A binder at this site has to satisfy two kinds of chemistry at once. The surface of the target, a bacteriocin immunity protein from Lactobacillaceae, mixes aromatic and aliphatic side chains with polar ones across helices and loops, and its glycines leave backbone exposed. Nonpolar surface needs covering, while any polar group buried along the way needs a partner.

Target sequence: MTKMEPSETLMQAIHTASQDEKVRSNSELMAILVKSAKQLKSTNNYHQVAADLNKSLQFWGMGHTDGPAAIDTLYQATINDTHGRAYQKLPTGLN

Starting nanobody (VHH): QVKLEESGGGSVQAGGSLRLSCAASGHISSDVVMGWFRQVPGKEREGVARILRRDGLTWYADSVRDRFTISQDNAKNTVYLQMNSLKLEDTAIYYCTLTHPAGIFSRLAGYVWGQGTQVTVSS

Predicted structure:
Amino acid sequence: MTKMEPSETLMQAIHTASQDEKVRSNSELMAILVKSAKQLKSTNNYHQVAADLNKSLQFWGMGHTDGPAAIDTLYQATINDTHGRAYQKLPTGLN
Amino acid sequence: QVKLEESGGGSVQAGGSLRLSCAASGHISSDVVMGWFRQVPGKEREGVARILRRDGLTWYADSVRDRFTISQDNAKNTVYLQMNSLKLEDTAIYYCTLTHPAGIFSRLAGYVWGQGTQVTVSS
């Protein structure tokens, strides 16, 4: 079993999200993903790339209530790398 | 069991101003996103303005940028939407919302919604 380095894991997550049909048809999301992938290839600081990607997706998500599930998957991965687990909990009072 | 109570809606002539308020009751964390969505009958709900409570990061729809301002009073668990230079197309039901940032992409399933307040702009 091949171990993946954190930057390779992040690159794979970006690639996976970019293959989703709803993501590919959205030029704003694709621009965010392409920018993050380029940054990841040009630097070894994957924490900074994950933080920047998290903020870009969060900002986009503030305006898009029906964002593709593939984007949420990528977003959750960036939360674990950037902000710890506090952002993973949902408010109480919901089903 | 967080509940949202909106106020400040009503009727106003084009070019006028209104200020919406939304108070959250119950236990809320400092790590939530609050704001407004609006709905014109027969159309889907659209985001208007949202604020991340922890660091004050704001987002605005392009159609309201430079006319609307969202702000917060965290001591009162309240957010405000100052709506200036109102246009006929701003007529809608405005819903206050709250969600945890991790749930921002929950397709509304993880959002808390107020009952809505009518804003009507007339010529």

Residues are numbered sequentially along each chain, without an antibody numbering scheme. All structures and binding effects here are computed, not measured.

At the start, the binder's CDR2 meets the target's Phe59, Met62 and Gly63 and forms a salt bridge to its Lys55. CDR3 spreads over the target's Trp60 to Met62, the loop at Thr65 and Asp66, and the helix from Ile71 to Gln76. Each design is made from the best so far, called the reference, and compared with it. Edits always refer to the binder.

## Design 1: L98W and Y111F

Together, L98W and Y111F seem not to matter for predicted binding. CDR3 position 98 has no persistent contact as leucine or tryptophan. Phe111, which lacks tyrosine's hydroxyl, settles against the target's Thr65, where Tyr111 had no stable contact. The added contact brings no net gain, and neither edit is kept.

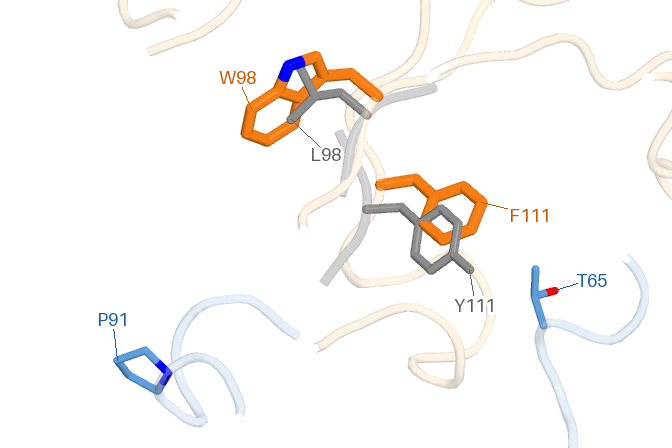
Y111F and L98W with the target's Thr65 and Pro91; close-ups show old side chains in gray, new ones in orange and target residues in blue. Here and below, any dashes link polar atoms that lie close in one sampled model; only those that persist from model to model count as bonds in the text.

## Design 2: G110D

Given G110D, the model expects diminished binding. Gly110 in CDR3 has no lasting contact with the target, yet the aspartate variant cannot be placed reliably. Glycine allows backbone angles that other residues resist, so the loop may need that freedom, or may lack room for a carboxylate.

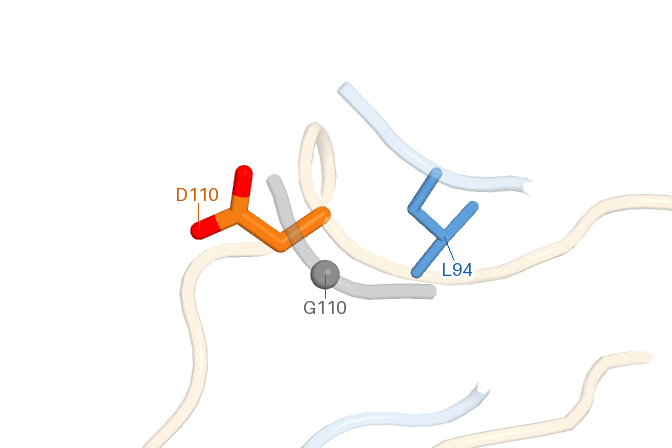
G110D laid onto the earlier design's pose, with the target's Leu94.

## Design 3: Y111P

With Y111P in place, the reference is predicted to be by far the better binder. Tyr111 has no regular target contact to lose, but the variant's binding position becomes uncertain. Proline removes a backbone NH and restricts rotation, which could distort the base of CDR3.

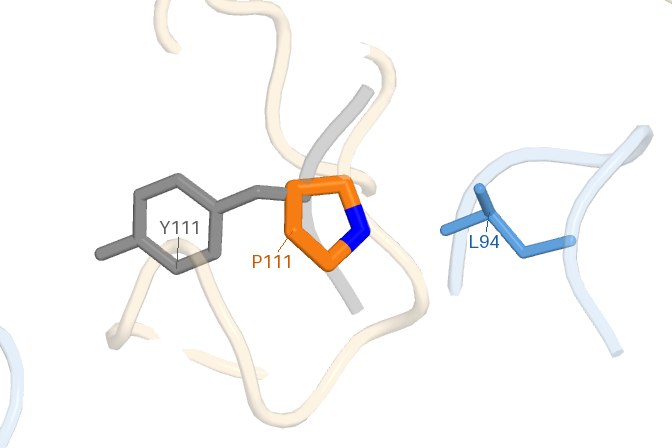
Y111P laid onto the earlier design's pose, with the target's Leu94.

## Design 4: D31T and W59L

The design carrying D31T and W59L is probably a far worse binder, by prediction. Asp31 in CDR1 has no consistent contact, whereas Trp59 in CDR2 covers the target's Phe59, Met62 and Gly63. No trustworthy complex emerges for the variant. Leucine may be too small to replace the broad indole ring, though the pairing leaves the blame unassigned.

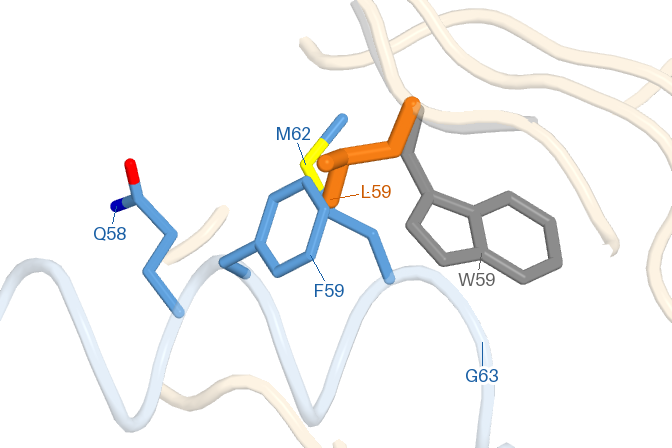
W59L laid onto the earlier design's pose, with the target's Gln58, Phe59, Met62 and Gly63.

## Design 5: R107Y and L108R

For the modelled complex, R107Y with L108R is a strongly affinity-reducing change. In the reference, these CDR3 neighbors rest on the target's loop, Arg107 against Asp66 and Leu108 against Thr65. The variant has no dependable placement. It removes a positive charge from beside an acid and puts one where a nonpolar contact was, and either could be costly.

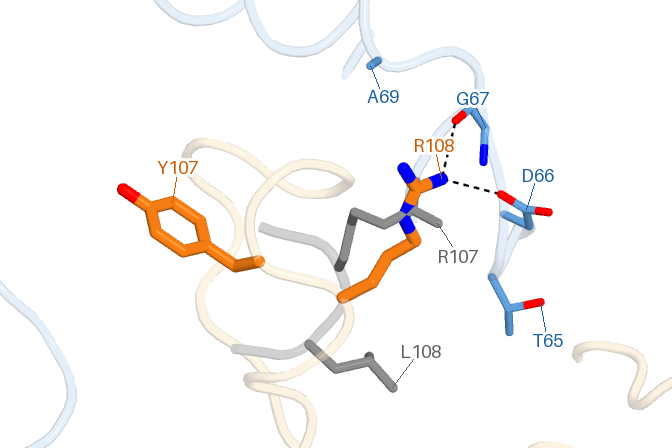
R107Y and L108R with the target's Thr65, Asp66, Gly67 and Ala69.

## Design 6: R50W

With R50W, the predicted association deteriorates sharply. Arg50 in CDR2 lies against the target's Met62 and hydrogen-bonds to its backbone. With tryptophan, the model cannot settle on a complex. A rigid ring probably cannot reproduce the reach and hydrogen-bond geometry of arginine.

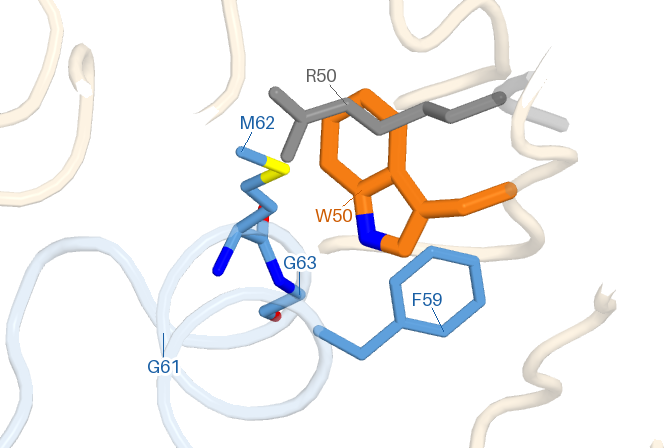
R50W with the target's Phe59, Gly61, Met62 and Gly63.

## Design 7: H100L

H100L seems to hurt predicted binding badly. His100 in CDR3 leans on the target's Pro91, and the leucine variant's orientation is unresolved. Leucine might look a natural partner for proline, but histidine's flat shape or polar nitrogens may matter here, either to the contact or to the loop's own fold.

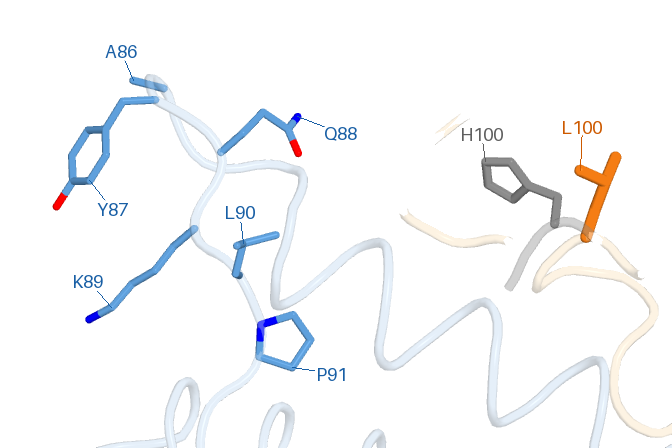
H100L with the target's stretch from Ala86 to Pro91.

## Design 8: R107K

Given R107K, the model expects greatly diminished binding. Lysine keeps the positive charge that Arg107 holds beside the target's Asp66, yet no convincing complex forms. Charge alone therefore appears insufficient. Arginine's longer reach and flat guanidinium group may be what suits this spot, which would also fit the result with tyrosine in Design 5.

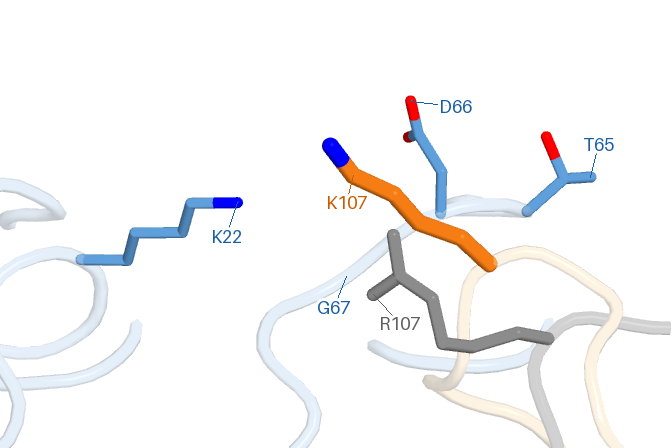
R107K with the target's Lys22, Thr65, Asp66 and Gly67.

## Design 9: I28T

With I28T in place, the reference is predicted to be outperformed. Neither isoleucine nor threonine at this CDR1 position has a sustained target contact. Elsewhere, the binder's Val33 and Leu57 now both meet the target's Met62. The smaller, more polar residue may let the loops settle differently, but the contacts do not show how. I28T is carried forward.

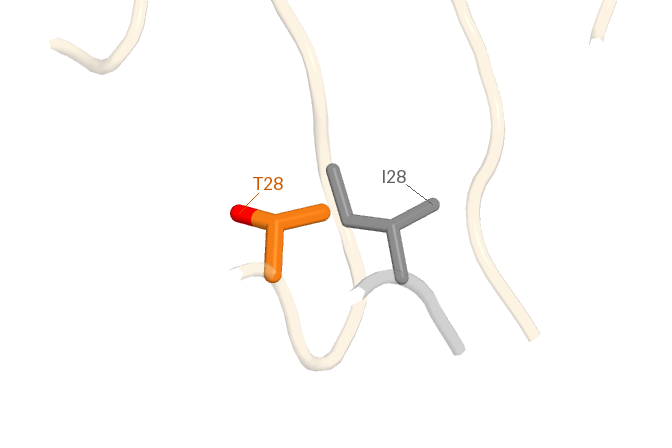
I28T, with no target residue close enough to be drawn.

## Design 10: T58I and P101E

The design carrying T58I and P101E is probably a better binder, according to the model. CDR2 position 58 only grazes the target's Phe59, before and after. In CDR3, Glu101 keeps the backbone hydrogen bond that proline made to the target's Tyr75, while the binder's Ile104 loses contact with that tyrosine. These contacts do not explain the gain, and neither edit can be credited alone. Both join the reference.

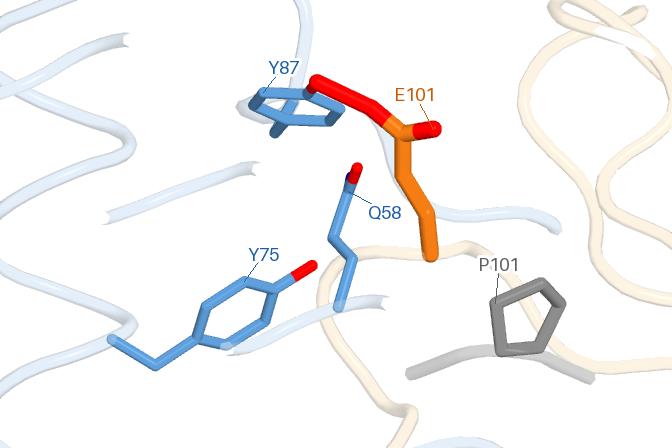
P101E with the target's Gln58, Tyr75 and Tyr87.

## Design 11: I104M

In the modelled complex, I104M is an affinity-reducing change. Ile104 in CDR3 now sits against the target's Gln58 and Gly61. Methionine keeps both contacts and reaches Tyr75 too. However, the binder's Tyr111 loses the contact with the target's Thr65 that it has by now acquired, and its Arg107 comes near the target's like-charged Lys22. The longer, more flexible side chain may gain locally while unsettling the rest of the loop.

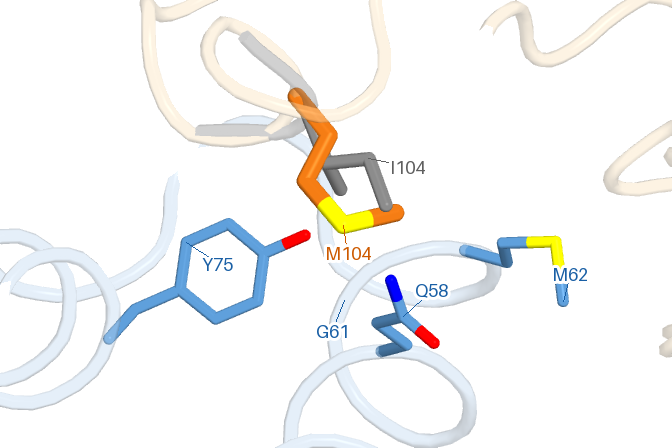
I104M with the target's Gln58, Gly61, Met62 and Tyr75.

## Design 12: F105R

With F105R, the computed association weakens drastically. Phe105 in CDR3 nestles among the target's Trp60, Gly61, Ile71, Asp72 and Tyr75, and the arginine variant finds no well-defined position. Although Asp72 offers an opposite charge, the surroundings are largely aromatic and aliphatic, so burying a guanidinium group is likely to be expensive.

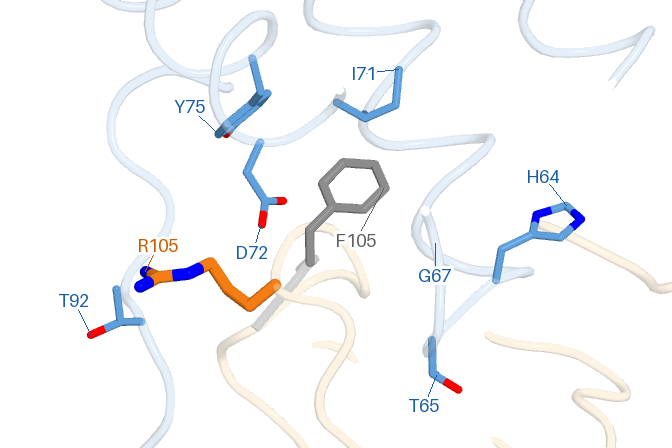
F105R with target residues including Gly67, Ile71, Asp72 and Tyr75.

## Design 13: D31T and Y111W

Together, D31T and Y111W seem to hurt predicted binding. Thr31 brushes the target's Tyr87, where aspartate had no stable contact. Trp111 keeps tyrosine's contact with the target's Thr65, and the binder's Phe105 adds one with the target's Leu57. The contacts give no clear reason for the decline, and either edit could be responsible.

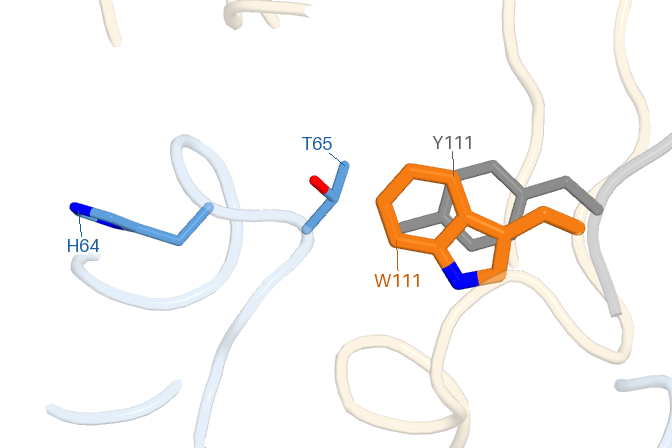
Y111W with the target's His64 and Thr65.

## Design 14: R50Y

Given R50Y, the model expects much weaker binding. Tyrosine still lies against the target's Met62 but loses arginine's hydrogen bond to that backbone. Elsewhere, the binder's Phe105 reaches the target's Leu57, and its Arg107 bonds to the backbone of the target's Asp66 while approaching the positive Lys22. Taken with R50W, this suggests that aromatic bulk cannot substitute for Arg50's polar anchor.

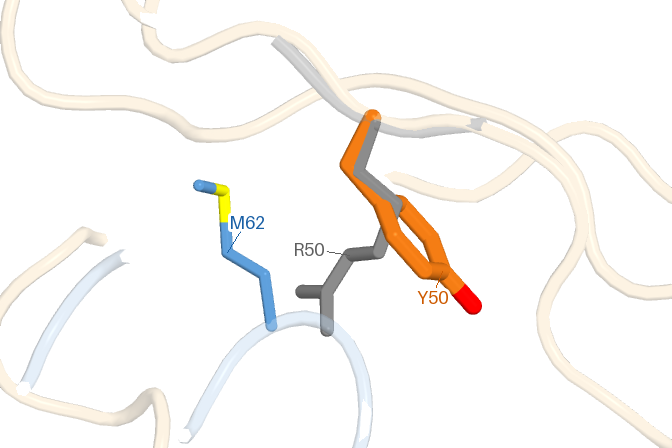
R50Y with the target's Met62, the old binder laid onto the new pose.

## Design 15: Y111Q

With Y111Q in place, the reference is predicted to remain the better binder. Glutamine only skims the target's Thr65, against which the tyrosine ring rested. The binder's Glu101 gains a hydrogen bond to the target's His83, and its Phe105 meets the target's Leu57, but these do not compensate. A six-membered ring may best support this end of CDR3, consistent with phenylalanine being tolerated in Design 1.

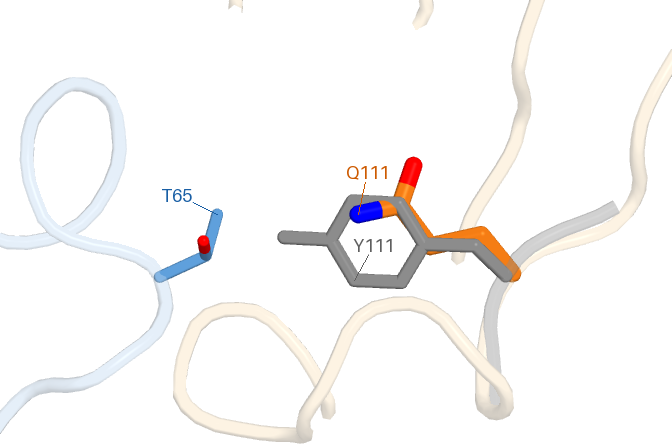
Y111Q with the target's Thr65.

## Design 16: F105S and Y111I

The design carrying F105S and Y111I is probably a much worse binder, as computed. It removes both the ring lodged among the target's Trp60, Ile71 and Tyr75 and the ring beside its Thr65, and the complex can no longer be modelled with assurance. Serine would leave much of Phe105's space empty, but substitutions at both positions have already fared poorly, so both may contribute.

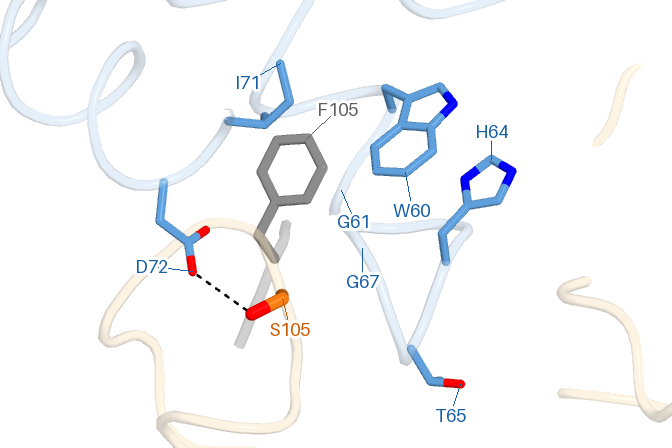
F105S with target residues including Trp60, Gly61, Ile71 and Asp72.

## Design 17: V33I and L108G

For the modelled complex, V33I with L108G greatly reduces affinity. Ile33 in CDR1 keeps valine's contact with the target's Met62. Gly108 retains only a trace of leucine's contact with the target's Thr65, and the binder shifts on the target. Losing the leucine is a plausible cause, although crowding by the larger Ile33 cannot be excluded.

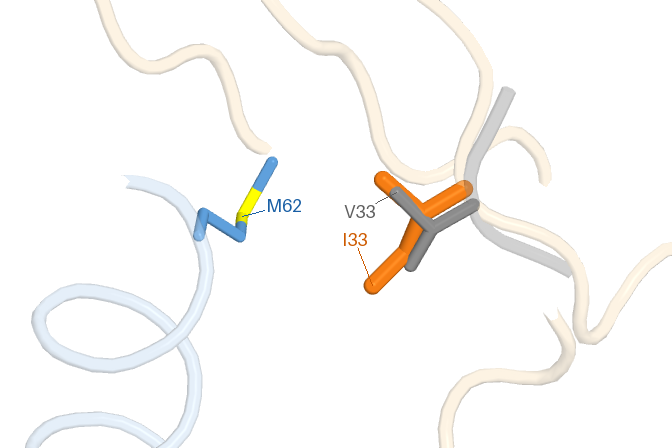
V33I with the target's Met62.

## Design 18: L52F

With L52F, the predicted association improves. Leu52 in CDR2 makes only glancing contact with the target's Gln58 and Met62, whereas phenylalanine sits firmly against Gln58. CDR3 gains contacts too: Glu101 with the target's Ile79, Ile104 with its Tyr75 and Phe105 with its Gly67. The larger, flat side chain probably fills spare room and helps seat the neighboring loop. L52F is kept.

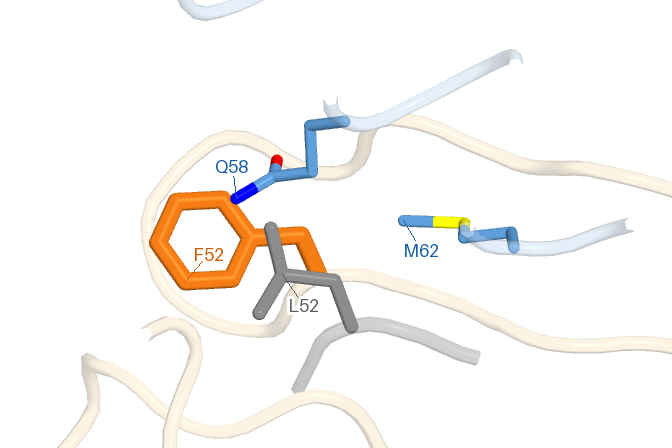
L52F with the target's Gln58 and Met62.

## What this target wants

The best design overall is Design 18, which carries I28T, L52F, T58I and P101E and is predicted to bind far better than the starting nanobody, with a confidently modelled interface.

Final sequence: QVKLEESGGGSVQAGGSLRLSCAASGHTSSDVVMGWFRQVPGKEREGVARIFRRDGLIWYADSVRDRFTISQDNAKNTVYLQMNSLKLEDTAIYYCTLTHEAGIFSRLAGYVWGQGTQVTVSS

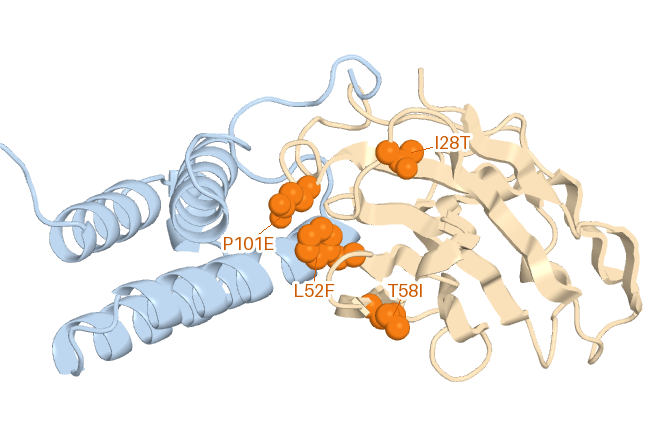
The whole final complex, with the target pale blue, the binder pale orange and side chains that differ from the start as orange spheres.

In CDR3, the predictions favor Phe105 among the target's Trp60, Ile71 and Tyr75, with the branched Ile104 beside it. They favor arginine specifically at binder position 107, against the target's Asp66, and histidine at 100, which ends up against its Leu90. The target's Thr65 is covered by the binder's Phe37, Leu108 and Tyr111. Leucine at 108 looks worth keeping, though it was only changed in pairs, and position 111 appears to suit tyrosine or phenylalanine.

Around the target's Met62, the predictions favor a backbone hydrogen bond from the binder's Arg50, with nonpolar cover from its Val33, Leu57 and Trp59; the evidence for Val33 and Trp59 also comes from paired edits. The target's Gln58 suits an aromatic neighbor at binder position 52. In the final model, the binder's Glu101 hydrogen-bonds to the target's Gln58 and His83, though its benefit was never separated from that of Ile58. Threonine is favored over isoleucine at binder position 28, away from the interface.

The predictions argue against aromatic replacements for Arg50, a positive charge at 105, lysine at 107, and aspartate at 110 or proline at 111, where the loop's shape may be at stake. They favor adding surface where contact is slight while preserving the existing anchors, since a new contact alone does not guarantee better modelled binding.